Client: What surface does this minibinder cover on its target, a signal-transduction protein from Caldiarchaeum subterraneum?

The target sequence is MYYVGLLGVKVSEIMSRRVVTAKGDEKLSDIAEKMIQSKVSSVVVVSDGKVAGIVTEKDFVKFFALRVDYDSKISDYMTREVIVVREDASLNEAKNIMVSNNIRHLPVVDRNNNLVGMITVRDIVESVETLV

The starting binder is DDDDLIEAFEFFEKKKEELLEEAEKAGKELEKNPDNPKLKKIFYKIVEKIIFVAFVLHLKGLFDDDFDDDDDDDDDDFFDDQ

Structure prediction before any mutation:
């Protein structure tokens, strides 16, 4: 196994295909419950199969600190400028996007910009940990 | 769970040190018999692992900003953890 092999790995080969999602009209309280039940730290908000936003556990710390109404719609508070990666991108490209943008979670999209997965720092770390 | 990732990065830091020592030793053996295919394979496998470790450690910087900084409570900048 030579180093080109690791850098040639595509995002689709290690991404999680079961992405926890929400619609924009869902309540913050229901999203938080979904995160707890699904044991995830982020939820992708979708509209017509497209990424419309993202919300994370750290966002909920902020919502709590600002006393945001739990019955509010997630579309009013989600991050809308979501950085994504293509499923056919290299693992190295995904890593560089994460580092350059100081982010740990990347929604993965197909050629038509439909959500197809999620890749995280944990996914990358775990995939390499067995090789060393 | 970020605590597990911090532990994983510590593992990779230690592994880096070990692999660098192994590479030095394997490199000296290869210098003694540079055309030996077994020594070449051993050395290049160690180098490959060093590359994998470096790849992962490049991600470690993402966690320098995600620590308990209780001394800076007046900063409204909660980290946007996408």
């Amino acid at each position: 196994m030579y180093y080109v092999g690791l850098l040639g790995v595509k995002v689709s080969e290690i991404m999680s295909r079961r992405v926890v999602t929400a619609k924009g009209d869902e309540k913050l309280s229901d999203i938080a419950e979904k995160m707890i039940q699904s044991k995830v730290s982020s939820v992708v908000v979708v509209s017509d199969g497209k990424v419309a936003g993202i919300v994370t556990e750290k966002d909920f710390v902020k919502f709590f600190a600002l006393r945001v109404d739990y019955d509010s719609k997630i579309s009013d508070y989600m991050t809308r400028e979501v950085i994504v990666v293509r499923e056919d991108a290299s693992l190295n490209e995904a890593k560089n996007i994460m580092v350059s943008n100081n982010i740990r979670h990347l929604p993965v999209v197909d050629r038509n910009n439909n959500l197809v997965g999620m890749i995280t720092v944990r996914d990358i770390v775990e995939s390499v940990e067995t090789l060393v | 769970d970020d605590d597990d990732l911090i532990e994983a990065f510590e593992f990779f830091e230690k592994k880096k040190e070990e692999l660098l020592e192994e590479a030095e030793k394997a490199g000296k053996e290869l210098e003694k018999n540079p055309d030996n295919p077994k020594l070449k394979k051993i050395f290049y496998k160690i180098v490959e692992k060093i590359i994998f470790v470096a790849f992962v450690l490049h991600l470690k910087g993402l966690f320098d900003d995600d620590f308990d900084d209780d001394d800076d409570d007046d900063d409204d900048d909660f980290f946007d953890d996408q």

Consultant: It covers a largely hydrophobic patch of helices and loops, bordered by charged side chains. Two binder helices lie against it, and an acidic tail reaches along the edge. All structures and binding effects here come from computation, not measurement. Each candidate is compared with the template, the best design so far.

Client: The first candidate is F11W/D81Q. In the binder's first helix, F11 rests on target E129 and V132; in the tail, D81's backbone hydrogen-bonds to target T56.

Consultant: It comes out ahead in the prediction and becomes the template. W11 keeps the same partners, while Q81 only grazes target T56, N102, R104 and H105. The larger ring may cover its site better, but either mutation could be responsible.

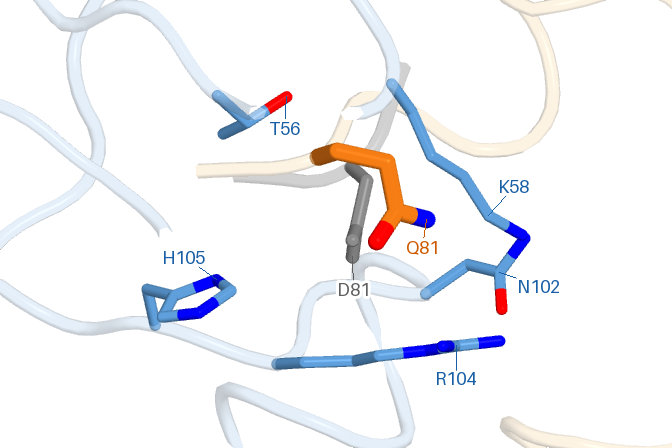
D81Q near target T56, N102, R104 and H105, with the old side chain gray, the new one orange and target residues blue. In every panel, a dashed line is a polar contact in that particular model; the text follows the consensus of the predictions, so the two can differ.

Client: What about D2S/D76N? Binder D2 forms a salt bridge with target R104, and D76, in the tail, has no lasting contact.

Consultant: Predicted affinity is about the same, so the template stays. S2 just brushes R104 and N76 remains free, suggesting that this salt bridge contributes little.

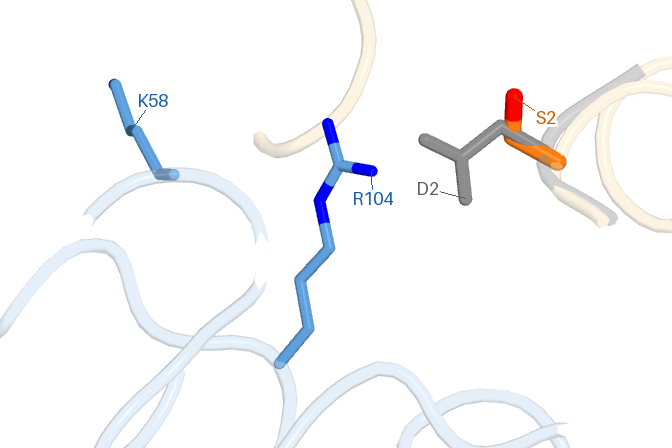
D2S beside target K58 and R104.

Client: And E48K/Q81M? In this template, E48 of the binder's second helix has no steady partner, and Q81 has only those glancing contacts.

Consultant: This one comes out behind in the prediction. K48 skims target Y2, M81 skims target K62, and binder K15 loses target V132. Such faint contacts don't explain the decline.

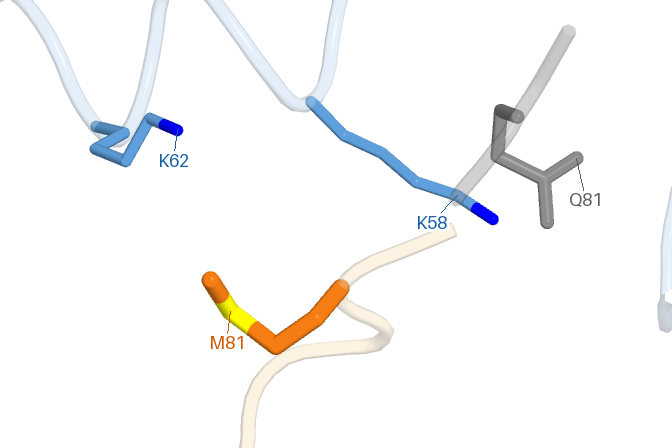
Q81M near target K58 and K62, with the old binder laid onto the new pose.

Client: Next is L5D/K15Y, in the first helix. Binder L5 lies against target R122 and V125; K15 touches target V132 and hydrogen-bonds to its backbone.

Consultant: Predicted affinity is far lower, and no reliable binding arrangement emerges. A charged aspartate probably suits V125's hydrophobic surface poorly, though the tyrosine may also be at fault.

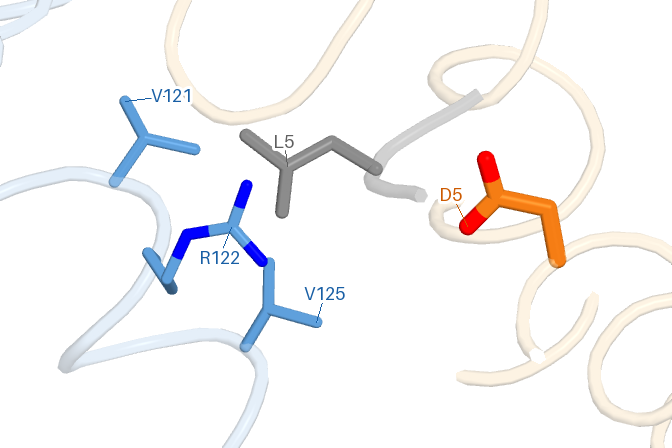
L5D by target V121, R122 and V125, with the variant laid onto the earlier design's pose.

Client: How does L5M/Q82Y do? Binder L5 has those same partners. Q82, ending the tail, touches target I54, I83 and I103 and hydrogen-bonds with I83 and H105.

Consultant: It comes out level in the prediction, leaving the template in place. M5 keeps leucine's partners and adds target V121, so another flexible hydrophobic residue seems acceptable. Y82 meets target I54, T79, V82 and I103 without the hydrogen bonds, and binder L62 loses I103.

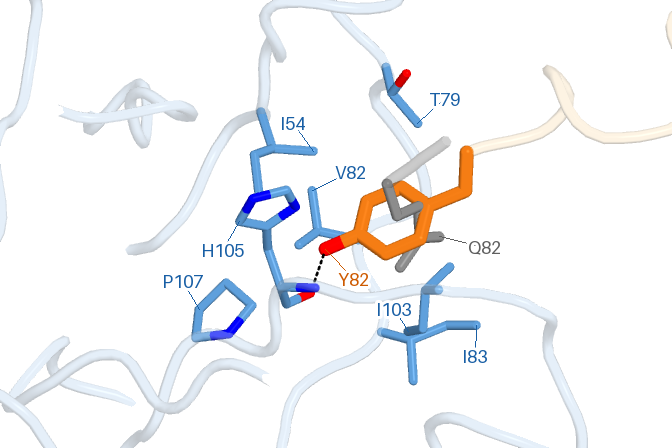
Q82Y among target I54, T79, V82 and I103, with the old binder laid onto the new pose.

Client: Now L62Y/F79Q. Binder L62, in the second helix, nestles against target M98, N102 and I103, its backbone hydrogen-bonding to R104. Tail residue F79 grazes target K58, N102 and R104.

Consultant: It falls far behind in the prediction. The binder shifts, Y62 touches only target V99, and Q79 meets N102. Binder L59 also loses target V121 and I124. Tyrosine may be too bulky for leucine's niche, though its effect isn't isolated.

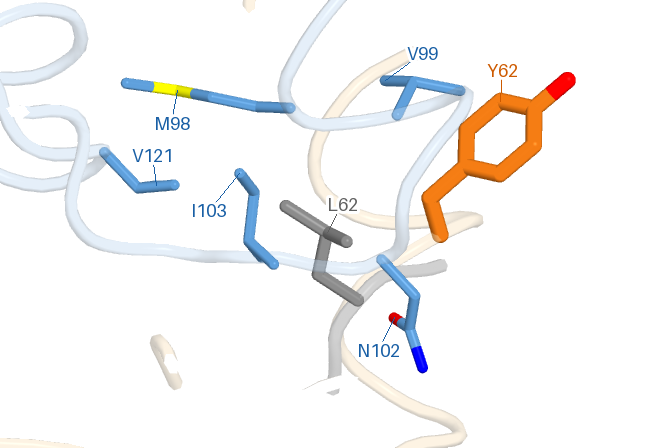
L62Y with target M98, V99, N102 and I103.

Client: What happens with F12I/F55W? Binder F12 covers target V128, E129 and V132. F55, in the second helix, sits among target L6, L91, N92, K95 and I124.

Consultant: Predicted affinity is lower. I12 retains only V128. W55 trades L6 for L7 and hydrogen-bonds to N92, but binder H58 loses K95 and W11 loses V132. Shrinking one ring and enlarging the other may both disturb the fit.

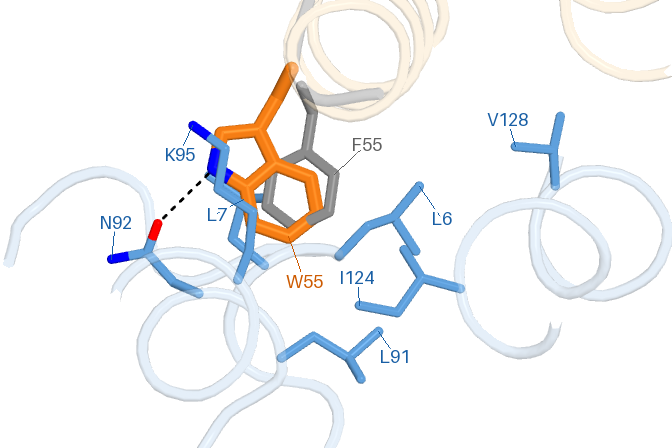
F55W amid target L6, L7, L91, N92 and K95.

Client: Then W11T/Q82Y? Binder W11 leans on target E129 and V132, and Q82 has its contacts around target I83, I103 and H105.

Consultant: The prediction puts it behind. T11 makes no stable contact, and binder K15 loses V132, while Y82 keeps the hydrogen bond to I83. Since Q82Y appeared in a level candidate, losing the large ring at 11 is the likelier cause.

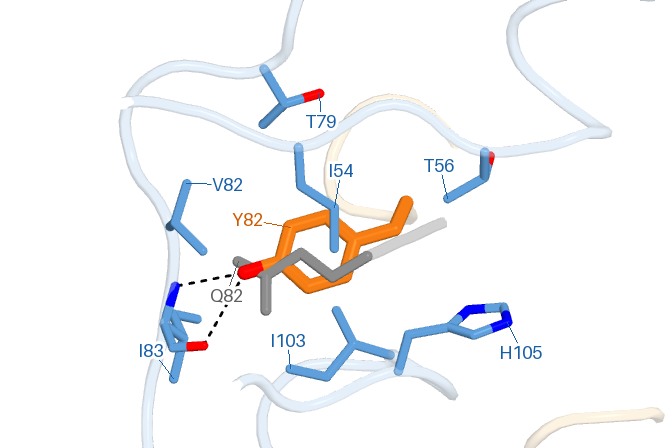
Q82Y beside target I54, I83, I103 and H105.

Client: Consider D1L/F12L. The backbone of binder D1 hydrogen-bonds to target R122, and F12 spans target V128, E129 and V132.

Consultant: Here predicted affinity is much lower. L1 has no steady partner, and binder D2 loses its salt bridge. L12 reaches only V128, and W11 again loses V132. Both aliphatic replacements at 12 cover less, which suggests the ring matters, though D1L may add to the loss.

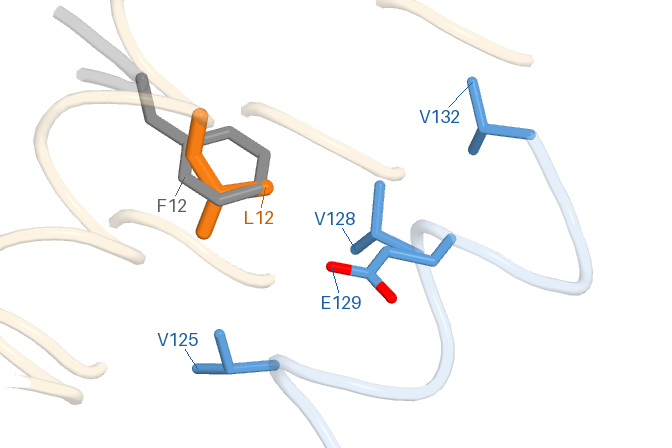
F12L facing target V125, V128, E129 and V132.

Client: What of L5Y/Q82W? Binder L5 rests on target R122 and V125, and Q82 hydrogen-bonds with target I83 and H105.

Consultant: It comes out well behind in the prediction, with the binder displaced. Y5 touches target V121 and hydrogen-bonds to R122's backbone but leaves V125. W82 finds no lasting partner, and binder D1 loses R122. Either ring may be too large for its site.

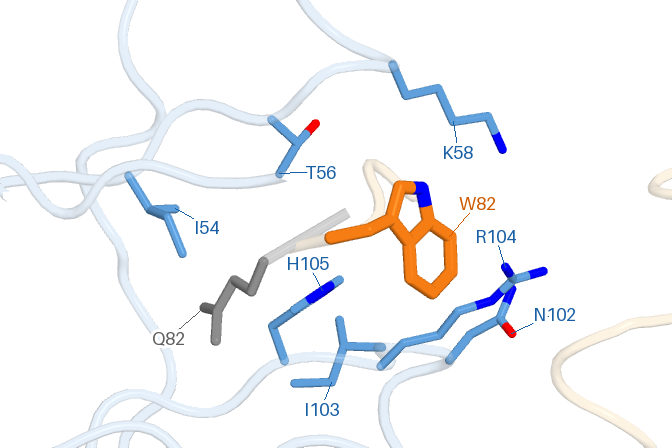
Q82W near target I54, I103, R104 and H105.

Client: And L62E/D80Y? Binder L62 contacts target M98, N102, I103 and R104, while tail residue D80 touches I103.

Consultant: Predicted affinity drops a long way. The binder moves, neither new residue holds a contact, and binder D66 loses its salt bridge to R104. A carboxylate is probably a poor match for M98 and I103, although D80Y could contribute.

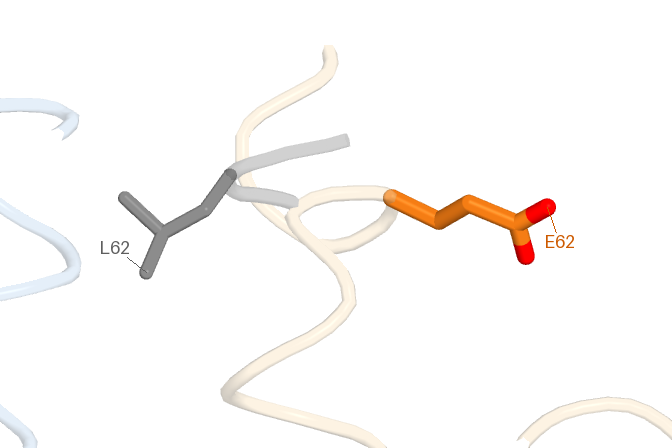
L62E with the old binder laid onto the new pose and no target residue close enough to draw.

Client: Take L59A/F63M, in the second helix. Binder L59 fits among target K95, M98, V121 and I124; F63 lies on target R104 and V121.

Consultant: This ends up far behind in the prediction, with no dependable placement on the target. Alanine likely leaves a hydrophobic hollow unfilled, and methionine lacks the flat face that can lie along an arginine. Their effects can't be separated.

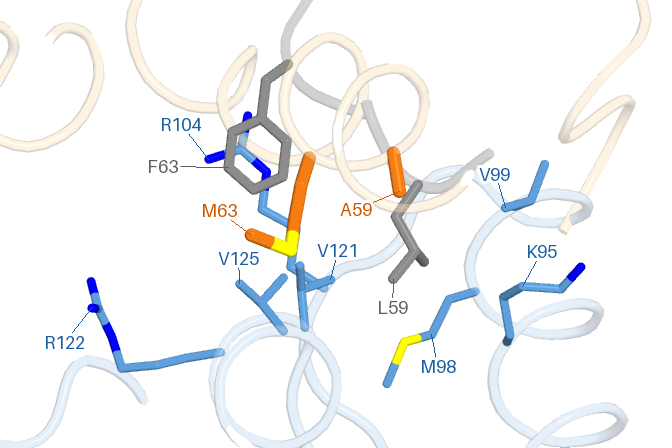
L59A/F63M by target K95, M98, R104 and V121, with the variant laid onto the earlier design's pose.

Client: How about F55L/F63Q? Binder F55 contacts target L6, L91, N92, K95 and I124, and F63 covers target R104 and V121.

Consultant: Predicted affinity is lower, and the binder sits differently. L55 keeps L91, N92 and K95, while Q63 only brushes its old partners. Binder F52 gains target V9 and V128 but loses V132. Polar glutamine may be a weak substitute for the ring, though F55L could share the blame.

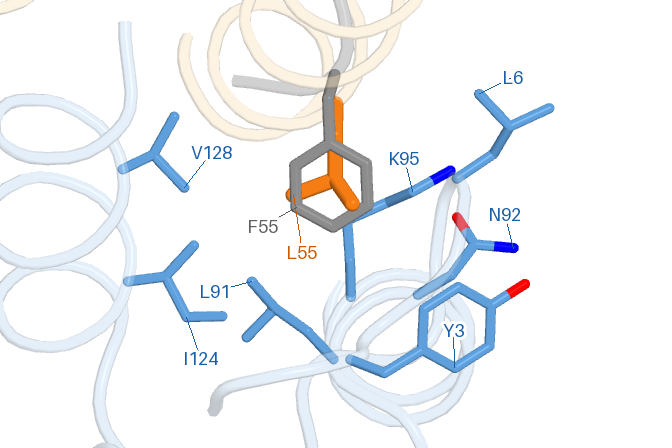
F55L with target L6, L91, N92, K95 and I124.

Client: Next, F55M/D80V. Binder F55 occupies that same site between target L6 and K95, and D80 touches target I103.

Consultant: It comes out ahead in the prediction and becomes the template. M55 touches L91, N92 and K95, V80 has no steady contact, and binder F52 gains target V128. Leucine had the same partners at 55, so contacts alone don't explain the gain. Methionine's flexibility may help, or D80V may, and the leucine candidate also carried F63Q.

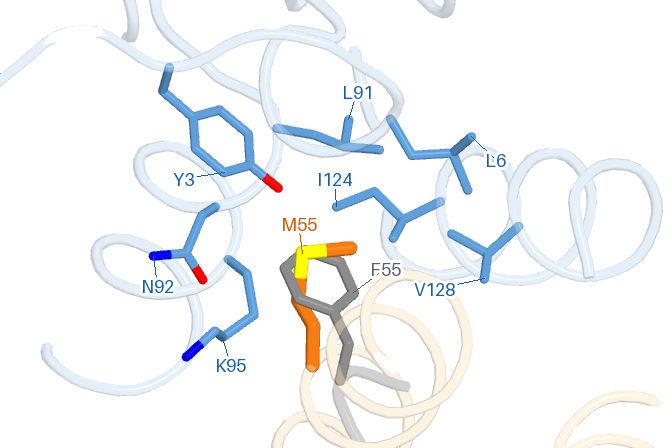
F55M with target L6, L91, N92, K95 and I124.

Client: What does F9Y/E48L do? Binder F9, in the first helix, touches target V125, and E48 now lies against target L6 and L7.

Consultant: Predicted affinity is far lower, and the binder's position becomes uncertain. Tyrosine might bury a hydroxyl without a partner. Leucine looks compatible with L6 and L7, so the contacts leave the cause unclear.

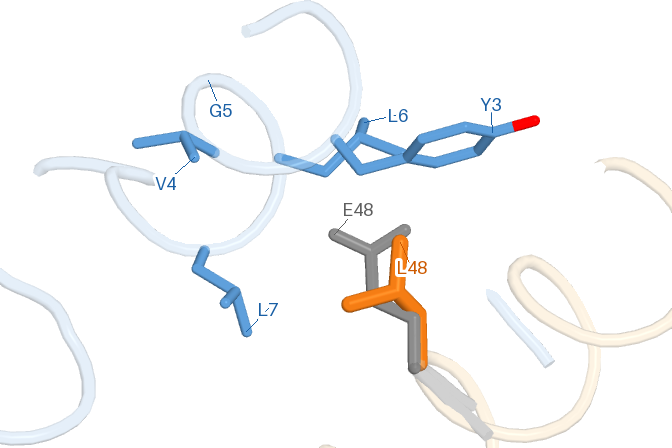
E48L near target Y3, L6 and L7.

Client: And K41L/Q82Y? Binder K41, in the second helix, has no steady target contact, and Q82 now touches target K58.

Consultant: Predicted affinity is essentially unchanged, so the template stands. L41 stays off the target. Y82 touches target I54, T56 and I103 and hydrogen-bonds with the backbones of I83, R104 and H105. Extra contacts from a probably mobile tail evidently need not improve the prediction.

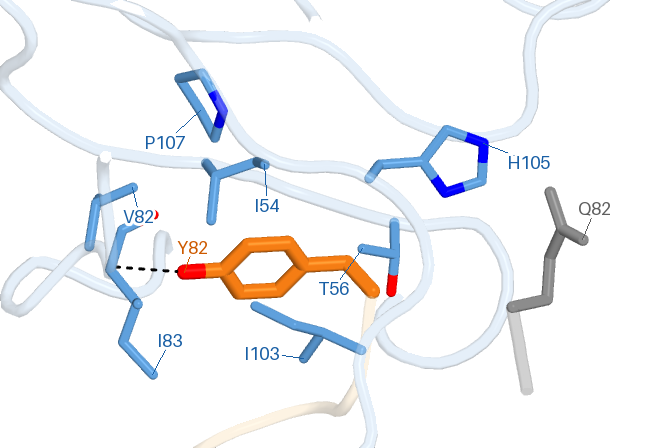
Q82Y among target I54, T56, I83, I103 and H105, with the old binder laid onto the new pose.

Client: Which design is best overall?

Consultant: The template carrying F11W/F55M/D80V/D81Q. Its predicted affinity is higher than the starting binder's, and its interface is modelled with confidence.

Its sequence is DDDDLIEAFEWFEKKKEELLEEAEKAGKELEKNPDNPKLKKIFYKIVEKIIFVAMVLHLKGLFDDDFDDDDDDDDDDFFVQQ

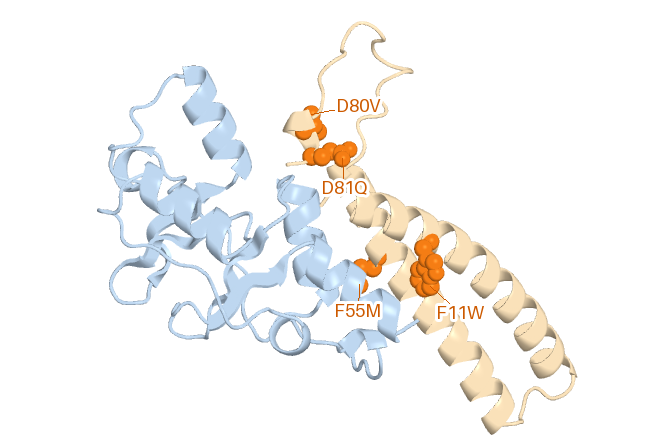
The whole final complex, with the target pale blue, the binder pale orange and side chains that differ from the start as orange spheres.

Client: So what does this target want from a binder?

Consultant: The predictions favor well-fitted hydrophobic side chains on both helices, though paired mutations make individual preferences tentative. In the binder's first helix, that means leucine or methionine at 5 and phenylalanine at 9 over target V125, with aromatic rings at 11 and 12 over target V128, E129 and V132.

In the second helix, they favor methionine at 55 against target L91, N92 and K95, leucines at 59 and 62 around target M98, and phenylalanine at 63 on target R104 and V121. Binder F52, against target L6 and V128, and H58, hydrogen-bonded to target K95, also contribute contacts but are untested.

The predictions argue against charge or bulky rings at binder positions 5 and 62, against shrinking 11, 12 or 59, and against replacing F63. Keeping F9 and E48 is also the safer choice. The salt bridge from binder D2 and extra contacts at the tail's tip appear to matter much less than the fit of the helices.